The target is a PPC domain-containing protein from carrot (Daucus carota subsp. sativus), and the sequence here may represent just one domain. The site is a stretch of beta strands and neighbouring loops, with both polar and hydrophobic side chains.

Target sequence: MNNSGISSKKGPSKPRGRPRGSKNRPKQEPKRENMAIKPVTLEVPVGVDIIDWVTNFAKSNQVCIAVTTGFGVVSRAVLTNVLSQAPHEEYKEYLAVNNFSGTYVFPPLAQATLSFFNAALSRVNGQLIGGAAFRMVTMGKVVLSAYVFRNPHVFTA

Starting minibinder, 67 residues: SEKLTKEEKEAISKLKLLFSRYIFFASGSNDKDLKKAKKALRKFLKDNEDNEKLSVFRFHVKIYLAQ

Structure prediction before any mutation:
């Protein structure tokens, strides 16, 4: 007995006949996970640690934040070495910020390991350094591009 | 569950390294290592595609891969 319940090829032969016209794309529904995401530009003032500033911004606004780019100049940085994973080193010199990124999750969980930041910096001689960033003190205005979220998964104490 | 599993913590730790590598190799125009970092980022998305606790990290990865 073969019920072939799936042989529904009978009808519309797939093409709904929607010639094209409608720009309606119901298949865009997967964007739901992005409904609370807002792009922001952050201007970090001179003389402060970018990481502290971003963290305090996220806490004060009760948002998660994904920093994706950053430009400017710092006068002090503490980074790991991405190439060797060596312990972090301190650089007391002017460094151009080629990029800065990081993620902060709010509210914080029991461990602070959910937030981390990364940088790629250029020394005056053009040498590129980079890795996980623990401190970056601005010498001039630093501009960050970021996205803020309300975390849809509410973490209770 | 409101807490992260061991596997989730490990995935985040690996992502921390991958983000560092991604921006470093993109800044240095190292195409071979950048492609490796992108491939690892795509794997992170696949391995964690249904985990809502990691949604912020998945979004961040998607931004990098769209660049």
């Amino acid at each position: 007995m073969n019920n072939s319940g799936i042989s529904s090829k009978k009808g519309p032969s797939k093409p709904r006949g929607r010639p094209r016209g409608s720009k309606n794309r119901p298949k865009q529904e997967p964007k739901r996970e992005n409904m609370a995401i807002k792009p922001v530009t952050l201007e970090v003032p001179v003389g402060v640690d970018i990481i502290d500033w971003v963290t305090n911004f996220a806490k004060s606004n009760q948002v998660c934040i994904a920093v994706t780019t950053g430009f400017g100049v710092v006068s002090r940085a503490v980074l790991t070495n991405v190439l060797s994973q060596a312990p972090h080193e301190e650089y007391k010199e002017y460094l151009a910020v080629n990029n800065f990124s990081g993620t902060y999750v709010f509210p914080p969980l029991a461990q602070a390991t959910l937030s981390f930041f990364n940088a790629a910096l250029s020394r005056v001689n053009g040498q590129l350094i980079g890795g996980a960033a623990f401190r970056m003190v601005t010498m001039g205005k630093v501009v960050l591009s970021a996205y803020v979220f309300r975390n849809p998964h509410v973490f209770t104490a | 569950s409101e807490k992260l599993t061991k596997e989730e913590k490990e995935a985040i730790s690996k992502l921390k390294l991958l983000f560092s590598r991604y921006i470093f190799f993109a800044s240095g125009s190292n195409d071979k290592d950048l492609k490796k970092a992108k491939k690892a980022l795509r794997k992170f998305l696949k391995d964690n595609e249904d985990n809502e606790k990691l949604s912020v990290f998945r979004f961040h990865v998607k931004i990098y891969l769209a660049q």

Every structure and effect described here is a prediction, and none rests on a binding measurement. Each design adds three mutations to the current lead, initially the starting minibinder. Mutated residues always belong to the binder, and the partners they touch belong to the target.

What do p.Ser1Leu, p.Arg21Phe and p.Phe57Lys do? Ser1 has no steady partner, Arg21 in helix 1 touches target Val82, and Phe57 in helix 3 lies against Thr103, Val105, Leu114 and Phe116.

They are expected to reduce affinity greatly. Leu1 stays free and Phe21 keeps Val82. Lys57 hydrogen-bonds to the Leu114 backbone but loses Thr103 and Val105, so a charged chain probably covers this largely hydrophobic patch less well than a ring.

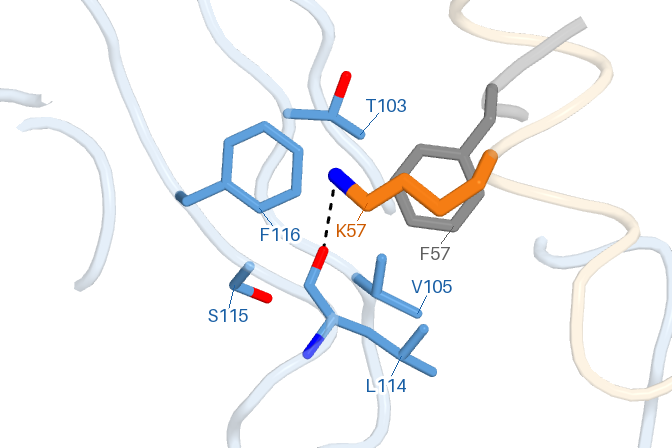
The p.Phe57Lys site by target Val105, Leu114 and Phe116, with the old side chain gray, the new one orange and target residues blue. Dashes in these pictures mark polar contacts in a single prediction; a bond that most other predictions lack is treated as absent in the text.

How do the loop mutations p.Glu2Ile, p.Lys3Gln and p.Gln67Leu fare? Glu2 grazes target Leu109 and Thr156, while the other two lack stable contacts.

A large reduction in affinity is expected. Ile2 settles against Leu109 and Phe155, and Gln3 and Leu67 remain unengaged. Binder Ser20 loses its hydrogen bond to the target Ala132 backbone, but the contacts offer no clear explanation.

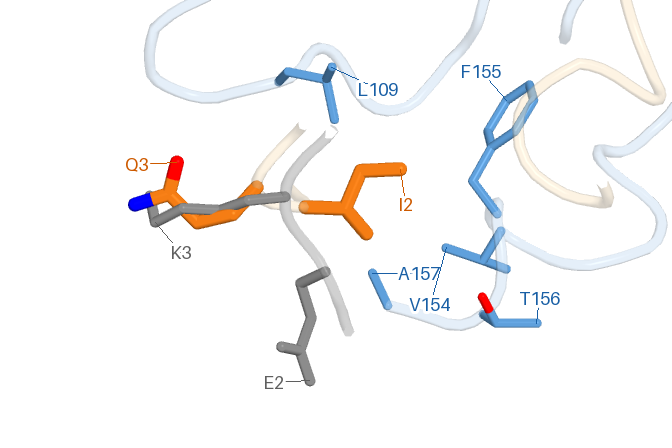
Mutations p.Glu2Ile and p.Lys3Gln near target Leu109 and Phe155, with the old binder overlaid on the new pose.

What follows from p.Glu2Lys, p.Ser20Thr and p.Phe57Met? Glu2 skims the target, Ser20 hydrogen-bonds to Asn118 and the Ala132 backbone, and Phe57 covers its hydrophobic patch.

This design is expected to reduce affinity. Lys2 has no partner, and Thr20 touches target Val82, Asn118 and Gly131 without either hydrogen bond. Met57 reaches only Leu114 and Phe116. The missing bonds or the thinner coverage could be responsible.

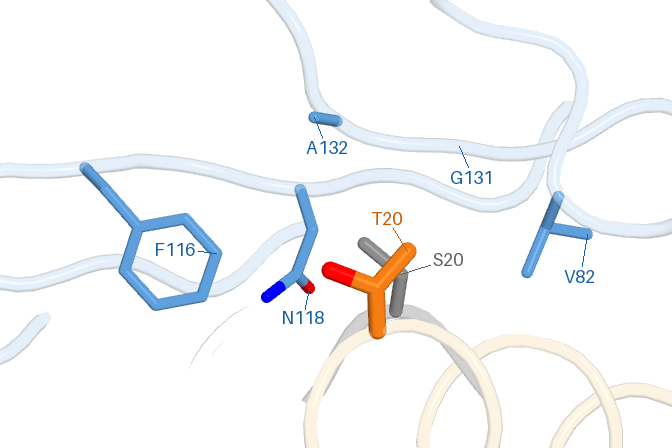
Mutation p.Ser20Thr among target Val82, Asn118, Gly131 and Ala132.

What about p.Lys16Ala, p.Arg21Lys and p.Arg58Phe? Lys16 rests on target Phe116, Arg21 on Val82, and Arg58 forms a salt bridge with Glu33.

Affinity is expected to fall sharply. Ala16 and Lys21 keep their partners, but Phe58 finds none. Losing the charge pair plausibly contributes, as may the separation of binder Phe19 from target Phe116.

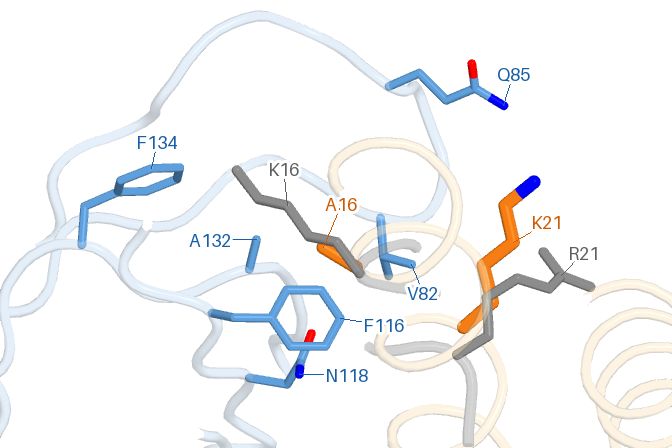
Mutations p.Lys16Ala and p.Arg21Lys beside target Phe116 and Val82.

How does the binder respond to p.Phe25Tyr, p.Lys53Tyr and p.His60Phe? Phe25 touches target Leu83, and Lys53 brushes His153 and Phe155. His60 sits against Ala66 and Gly102, hydrogen-bonding to Thr103 and the Val67 backbone.

These mutations are expected to reduce affinity markedly. Tyr25 keeps Leu83, Tyr53 grazes Leu114, and the binder shifts position. Phe60 occupies the histidine's place but cannot form its hydrogen bonds, suggesting that this spot needs a polar group.

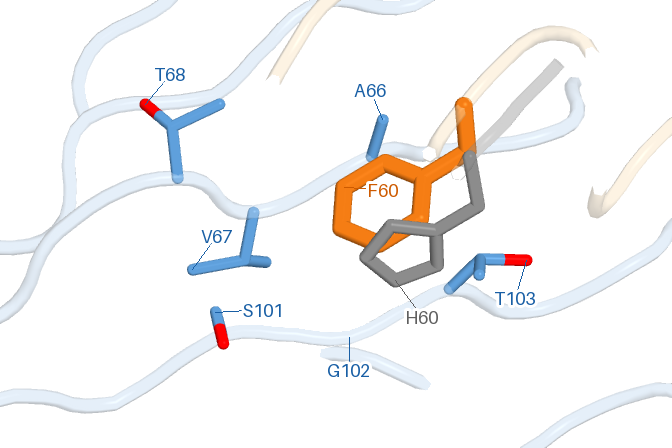
Mutation p.His60Phe by target Ala66, Val67 and Thr103, with the old binder overlaid on the new pose.

What if p.His60Phe comes with p.Leu4Asp and p.Phe57Asn? His60 bonds to the target strands, Leu4 touches Leu109 and Leu114, and Phe57 spans the patch around Val105.

Reduced affinity is expected. Phe60 again makes contact without hydrogen bonds, Asp4 has no steady partner, and Asn57 holds only a bond to the Leu114 backbone. The likely problem is polar groups facing hydrophobic surface, and the reverse.

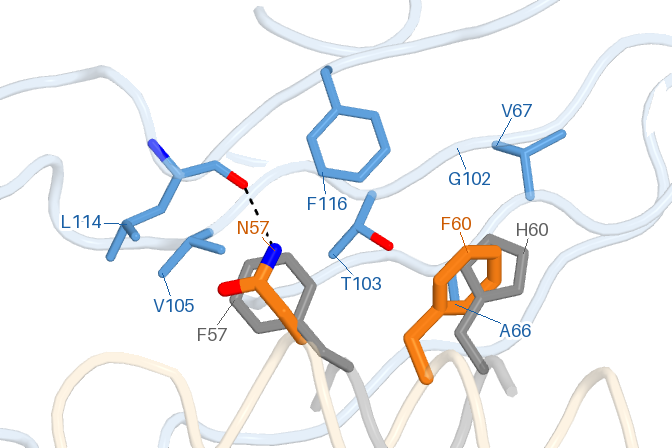
Mutations p.His60Phe and p.Phe57Asn near target Ala66, Thr103 and Leu114.

Where do p.Lys9Glu, p.Ser20Thr and p.Tyr64Lys take the design? Lys9 scarcely reaches target Gln111, Ser20 bonds to Asn118 and Ala132, and Tyr64 leans on Thr68 while hydrogen-bonding to Ser101.

They are expected to enhance affinity, and all three enter the current lead. Glu9 is unengaged, while Thr20 adds Val82 and this time keeps the Asn118 bond. Lys64 hydrogen-bonds to Asn99 and the backbones of Thr68 and Phe100. Its flexible chain and amine may suit these oxygen atoms, though no mutation can be credited alone.

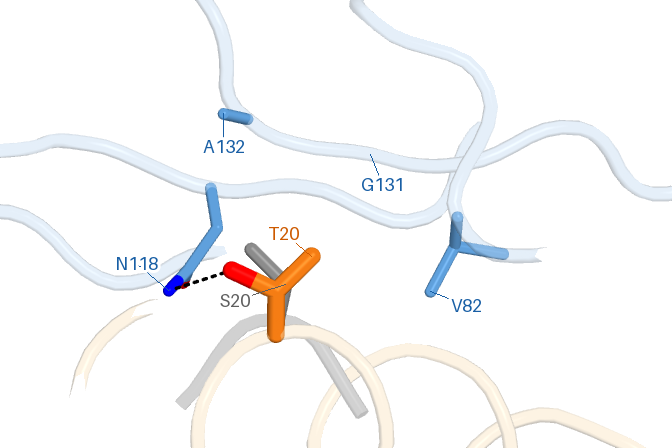
Mutation p.Ser20Thr with target Val82, Asn118, Gly131 and Ala132.

What comes of p.Arg21Tyr, p.Ile23Asn and p.Ser27Asn? Arg21 touches target Val82 and Ser27 touches Leu128. Ile23 lies against Asn99, Ser101, Asn118 and Ala119, with its backbone bonded to Asn99.

The expected result is much lower affinity. Tyr21 leaves Val82, Asn23 retains only Asn118, now with a hydrogen bond, and Asn27 just skims Ala120 and Leu128. Binder Phe24 also loses Leu128, so looser packing along helix 1 may be the cause.

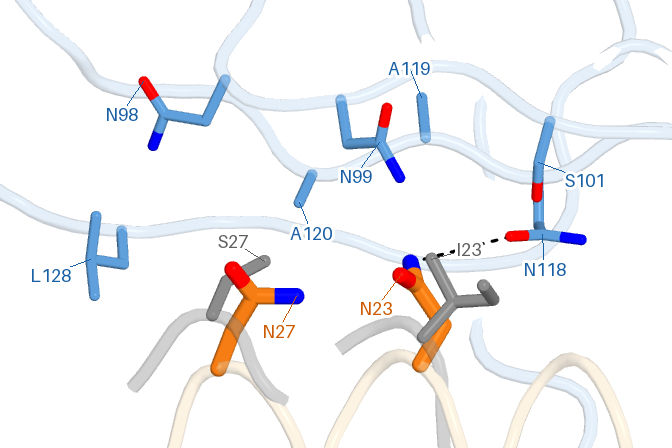
Mutations p.Ile23Asn and p.Ser27Asn near target Asn99, Asn118 and Leu128.

How do p.Lys16Glu, p.Ala26Ile and p.Val56Leu compare with the current lead? Lys16 touches target Phe116 and bonds to the Thr113 backbone, Ala26 grazes Asn99, and Val56 meets Val105 and Phe149.

They are expected to reduce affinity substantially. Ile26 gains nothing, although Leu56 adds Pro152. Glu16 stays on Phe116 but loses the Thr113 bond, which may matter: a carboxylate cannot donate a hydrogen bond as lysine does.

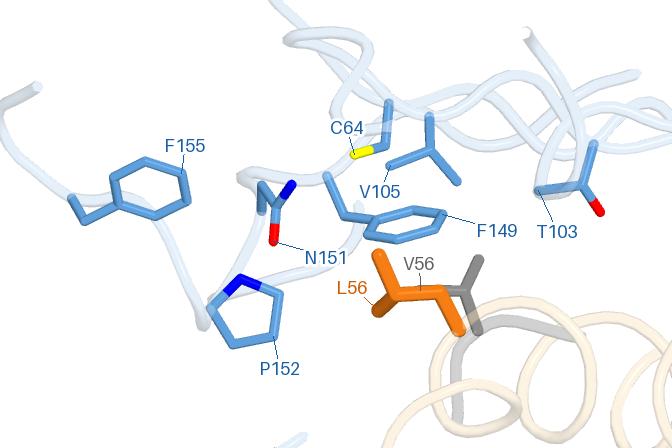
Mutation p.Val56Leu among target Val105, Phe149 and Pro152.

What happens when p.Ile23Asn joins p.Lys53Ala and p.His60Asn? Ile23 covers the area around target Ser101 and Asn118, Lys53 has no steady partner, and His60 bonds to Thr103 and the Val67 backbone.

Enhanced affinity is expected, and this design becomes the current lead. Asn23 hydrogen-bonds to both Ser101 and Asn118, Ala53 meets Phe155, and Asn60 bonds to the Val67 and Gly102 backbones. Compact amides seem to suit these strands, but Asn23 also appears in a much poorer design, so its companions matter.

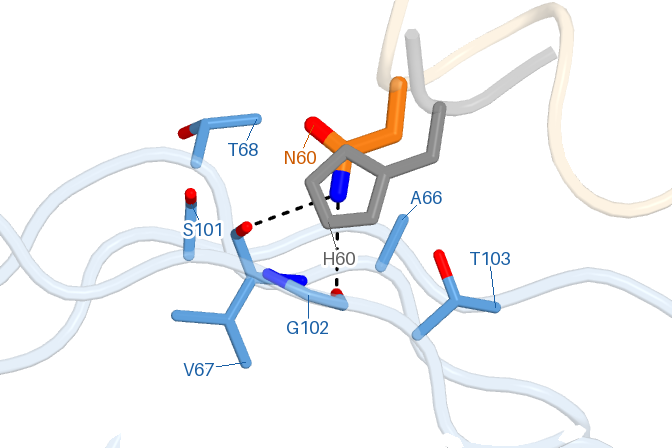
Mutation p.His60Asn beside target Val67, Gly102 and Thr103.

What is the effect of p.Leu4Ile, p.Phe19Arg and p.Asn60His? Leu4 now touches target Phe155, Phe19 rests on Phe116, and Asn60 bonds to the strand backbones.

Affinity is expected to drop steeply. Ile4 moves to Ala112, His60 bonds to Val67 and Thr103, and Arg19 trades Phe116 for a hydrogen bond to Thr103. Losing the aromatic pairing may contribute, along with the lost bond between binder Lys64 and target Asn99.

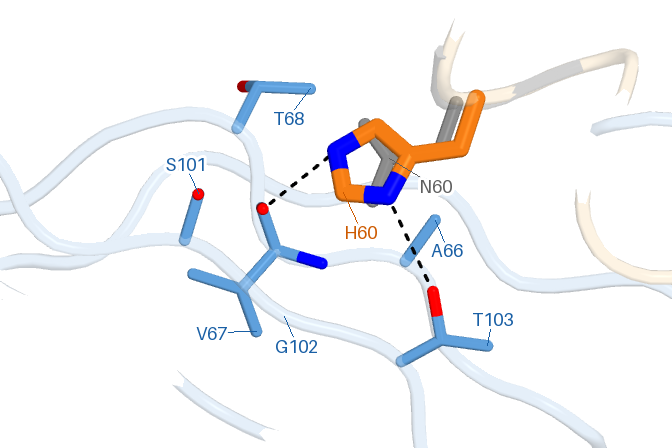
Mutation p.Asn60His by target Val67, Gly102 and Thr103, with the old binder overlaid on the new pose.

How do p.Phe24Met, p.Ile63Leu and p.Lys64Arg play out? Phe24 spans target Val82, Leu83, Leu128, Ile129 and Gly130. Ile63 touches Thr68 and Tyr147, and Lys64 bonds to Asn99 and the Thr68 backbone.

The combination is expected to reduce affinity greatly. Leu63 keeps its partners, but Met24 reaches only Leu83 and Gly130, and Arg64 retains only Asn99. Preserving hydrophobicity or charge is apparently insufficient when the shape changes.

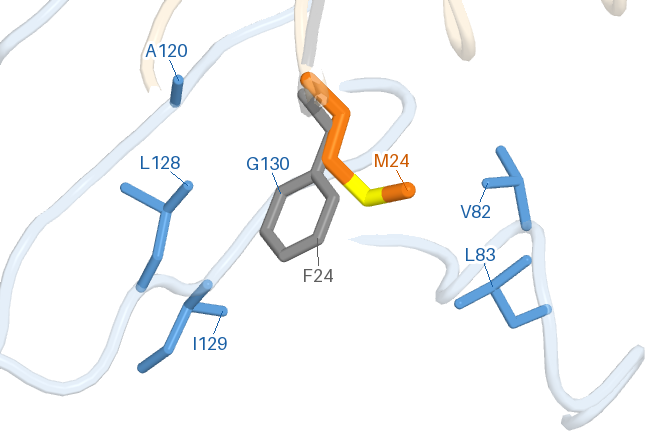
Mutation p.Phe24Met among target Val82, Leu83, Leu128 and Gly130.

What do p.Lys3Val, p.Lys16Ala and p.Asn23Gly bring? Lys3 brushes target Gln111, Lys16 engages Thr113 and Phe116, and Asn23 bonds to Ser101 and Asn118.

Affinity is expected to stay about the same, and the current lead is retained. Val3 is free, Ala16 keeps only Phe116, and Gly23 makes faint contact. The lost hydrogen bonds may be dispensable, or offset by new contacts such as binder Phe19 with target Ser101.

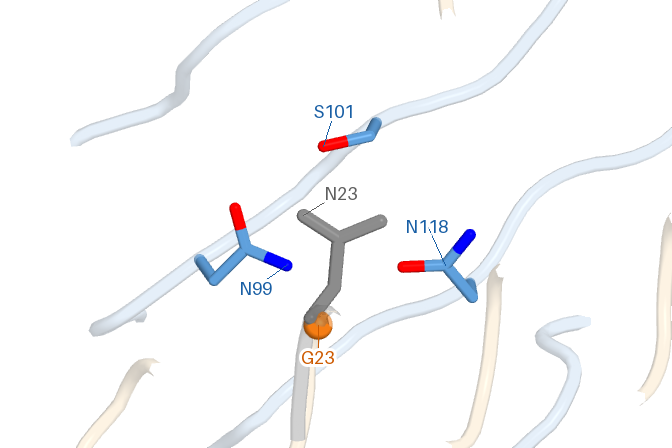
Mutation p.Asn23Gly near target Asn99, Ser101 and Asn118.

What results from p.Ile12Leu, p.Phe19Ala and p.Phe24Met? Ile12 grazes target Leu114, Phe19 lies on Phe116, and Phe24 covers the patch around Leu83 and Leu128.

These changes are expected to reduce affinity. Leu12 remains marginal, Ala19 hardly reaches Phe116, and Met24 gains Ala120 but gives up Val82, Leu83 and Leu128. Removing both rings probably leaves hydrophobic surface less well buried.

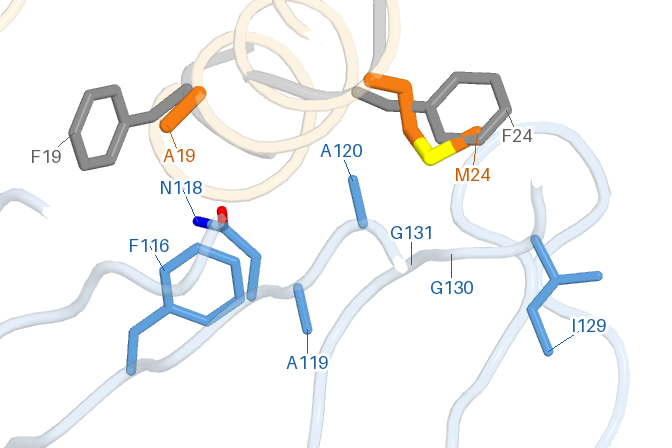
Mutations p.Phe24Met and p.Phe19Ala by target Phe116, Ala120 and Ile129.

How does a design with p.Phe24Gln, p.Glu52Asp and p.Asn60Phe fare? Phe24 occupies its hydrophobic patch, Glu52 skims target His153, and Asn60 bonds to Val67 and Gly102.

A large loss of affinity is expected. Gln24 hydrogen-bonds to Asn81 and the Val82 and Gly130 backbones but leaves Leu128 and Ile129. Asp52 rests on His153, and Phe60 lies against the strands without bonding. The new contacts probably cannot repay the lost hydrophobic burial and backbone bonds.

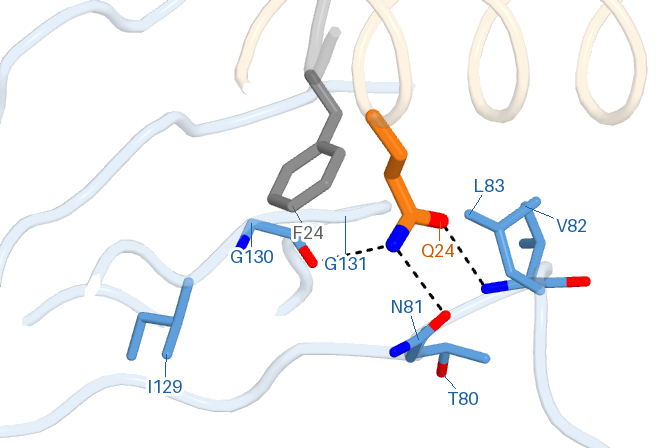
Mutation p.Phe24Gln among target Asn81, Val82, Leu83 and Gly130.

What about p.Glu2Phe, p.Lys3Leu and p.Arg21Tyr? Glu2 lightly touches target Leu109 and Ala110, Lys3 grazes Gln111, and Arg21 rests on Val82.

They are expected to reduce affinity strongly. Phe2 finds His153, Leu3 remains peripheral, and Tyr21 again loses Val82. The binder shifts and its Phe24 leaves target Leu83, suggesting that helix 1 sits less snugly.

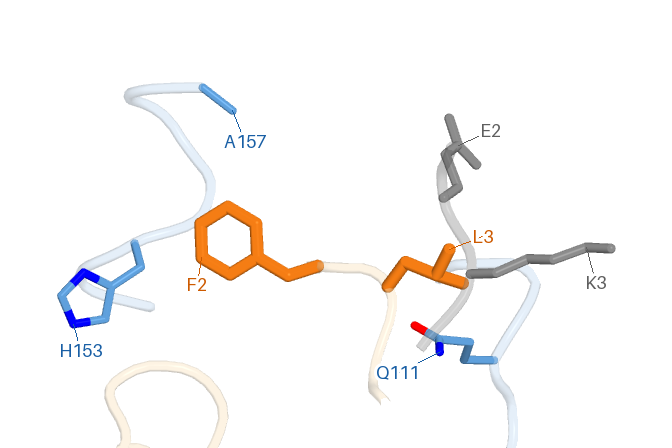
Mutations p.Glu2Phe and p.Lys3Leu near target Gln111 and His153, with the old binder overlaid on the new pose.

The best design overall carries p.Lys9Glu, p.Ser20Thr, p.Ile23Asn, p.Lys53Ala, p.His60Asn and p.Tyr64Lys, which together are expected to enhance affinity greatly over the start. Its interface is predicted with confidence.

Final sequence: SEKLTKEEEEAISKLKLLFTRYNFFASGSNDKDLKKAKKALRKFLKDNEDNEALSVFRFNVKIKLAQ

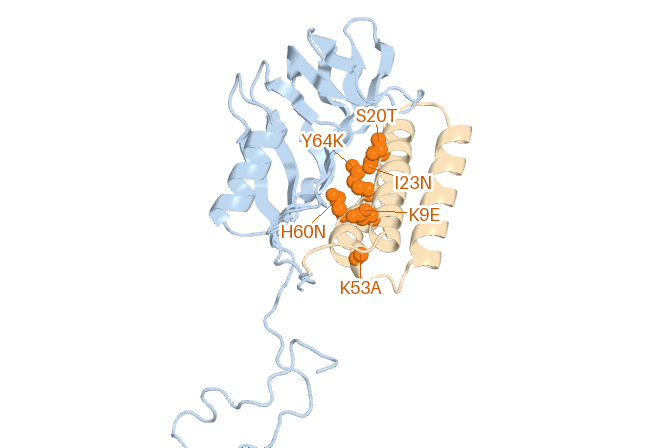
The whole final complex, with the target pale blue, the binder pale orange and side chains that differ from the start as orange spheres.

The predictions favor a binder that puts aromatic rings on this target's hydrophobic patches and hydrogen-bonding groups on its polar strands. Binder Phe19 and Phe57 share target Phe116, with Phe57 also covering Val105 and Leu114, while binder Phe24 spans the patch around Val82, Leu83 and Leu128. Binder Val56, Phe59 and Ile63 add further nonpolar contact. On the strands, the favored combination has a small amide at binder position 60, bonding to the target Val67 and Gly102 backbones, and lysine at 64, reaching Thr68 and Asn99. Binder Thr20, Asn23 and Ala53 accompany them, although position 23 accepts glycine in one combination.

The predictions argue against replacing the rings at binder positions 19, 24 and 57, placing phenylalanine at 60, or exchanging Arg21. Extra hydrophobic residues near the binder's ends bring no predicted benefit. Because the mutations always come in groups, each of these preferences is an inference from the combinations tried.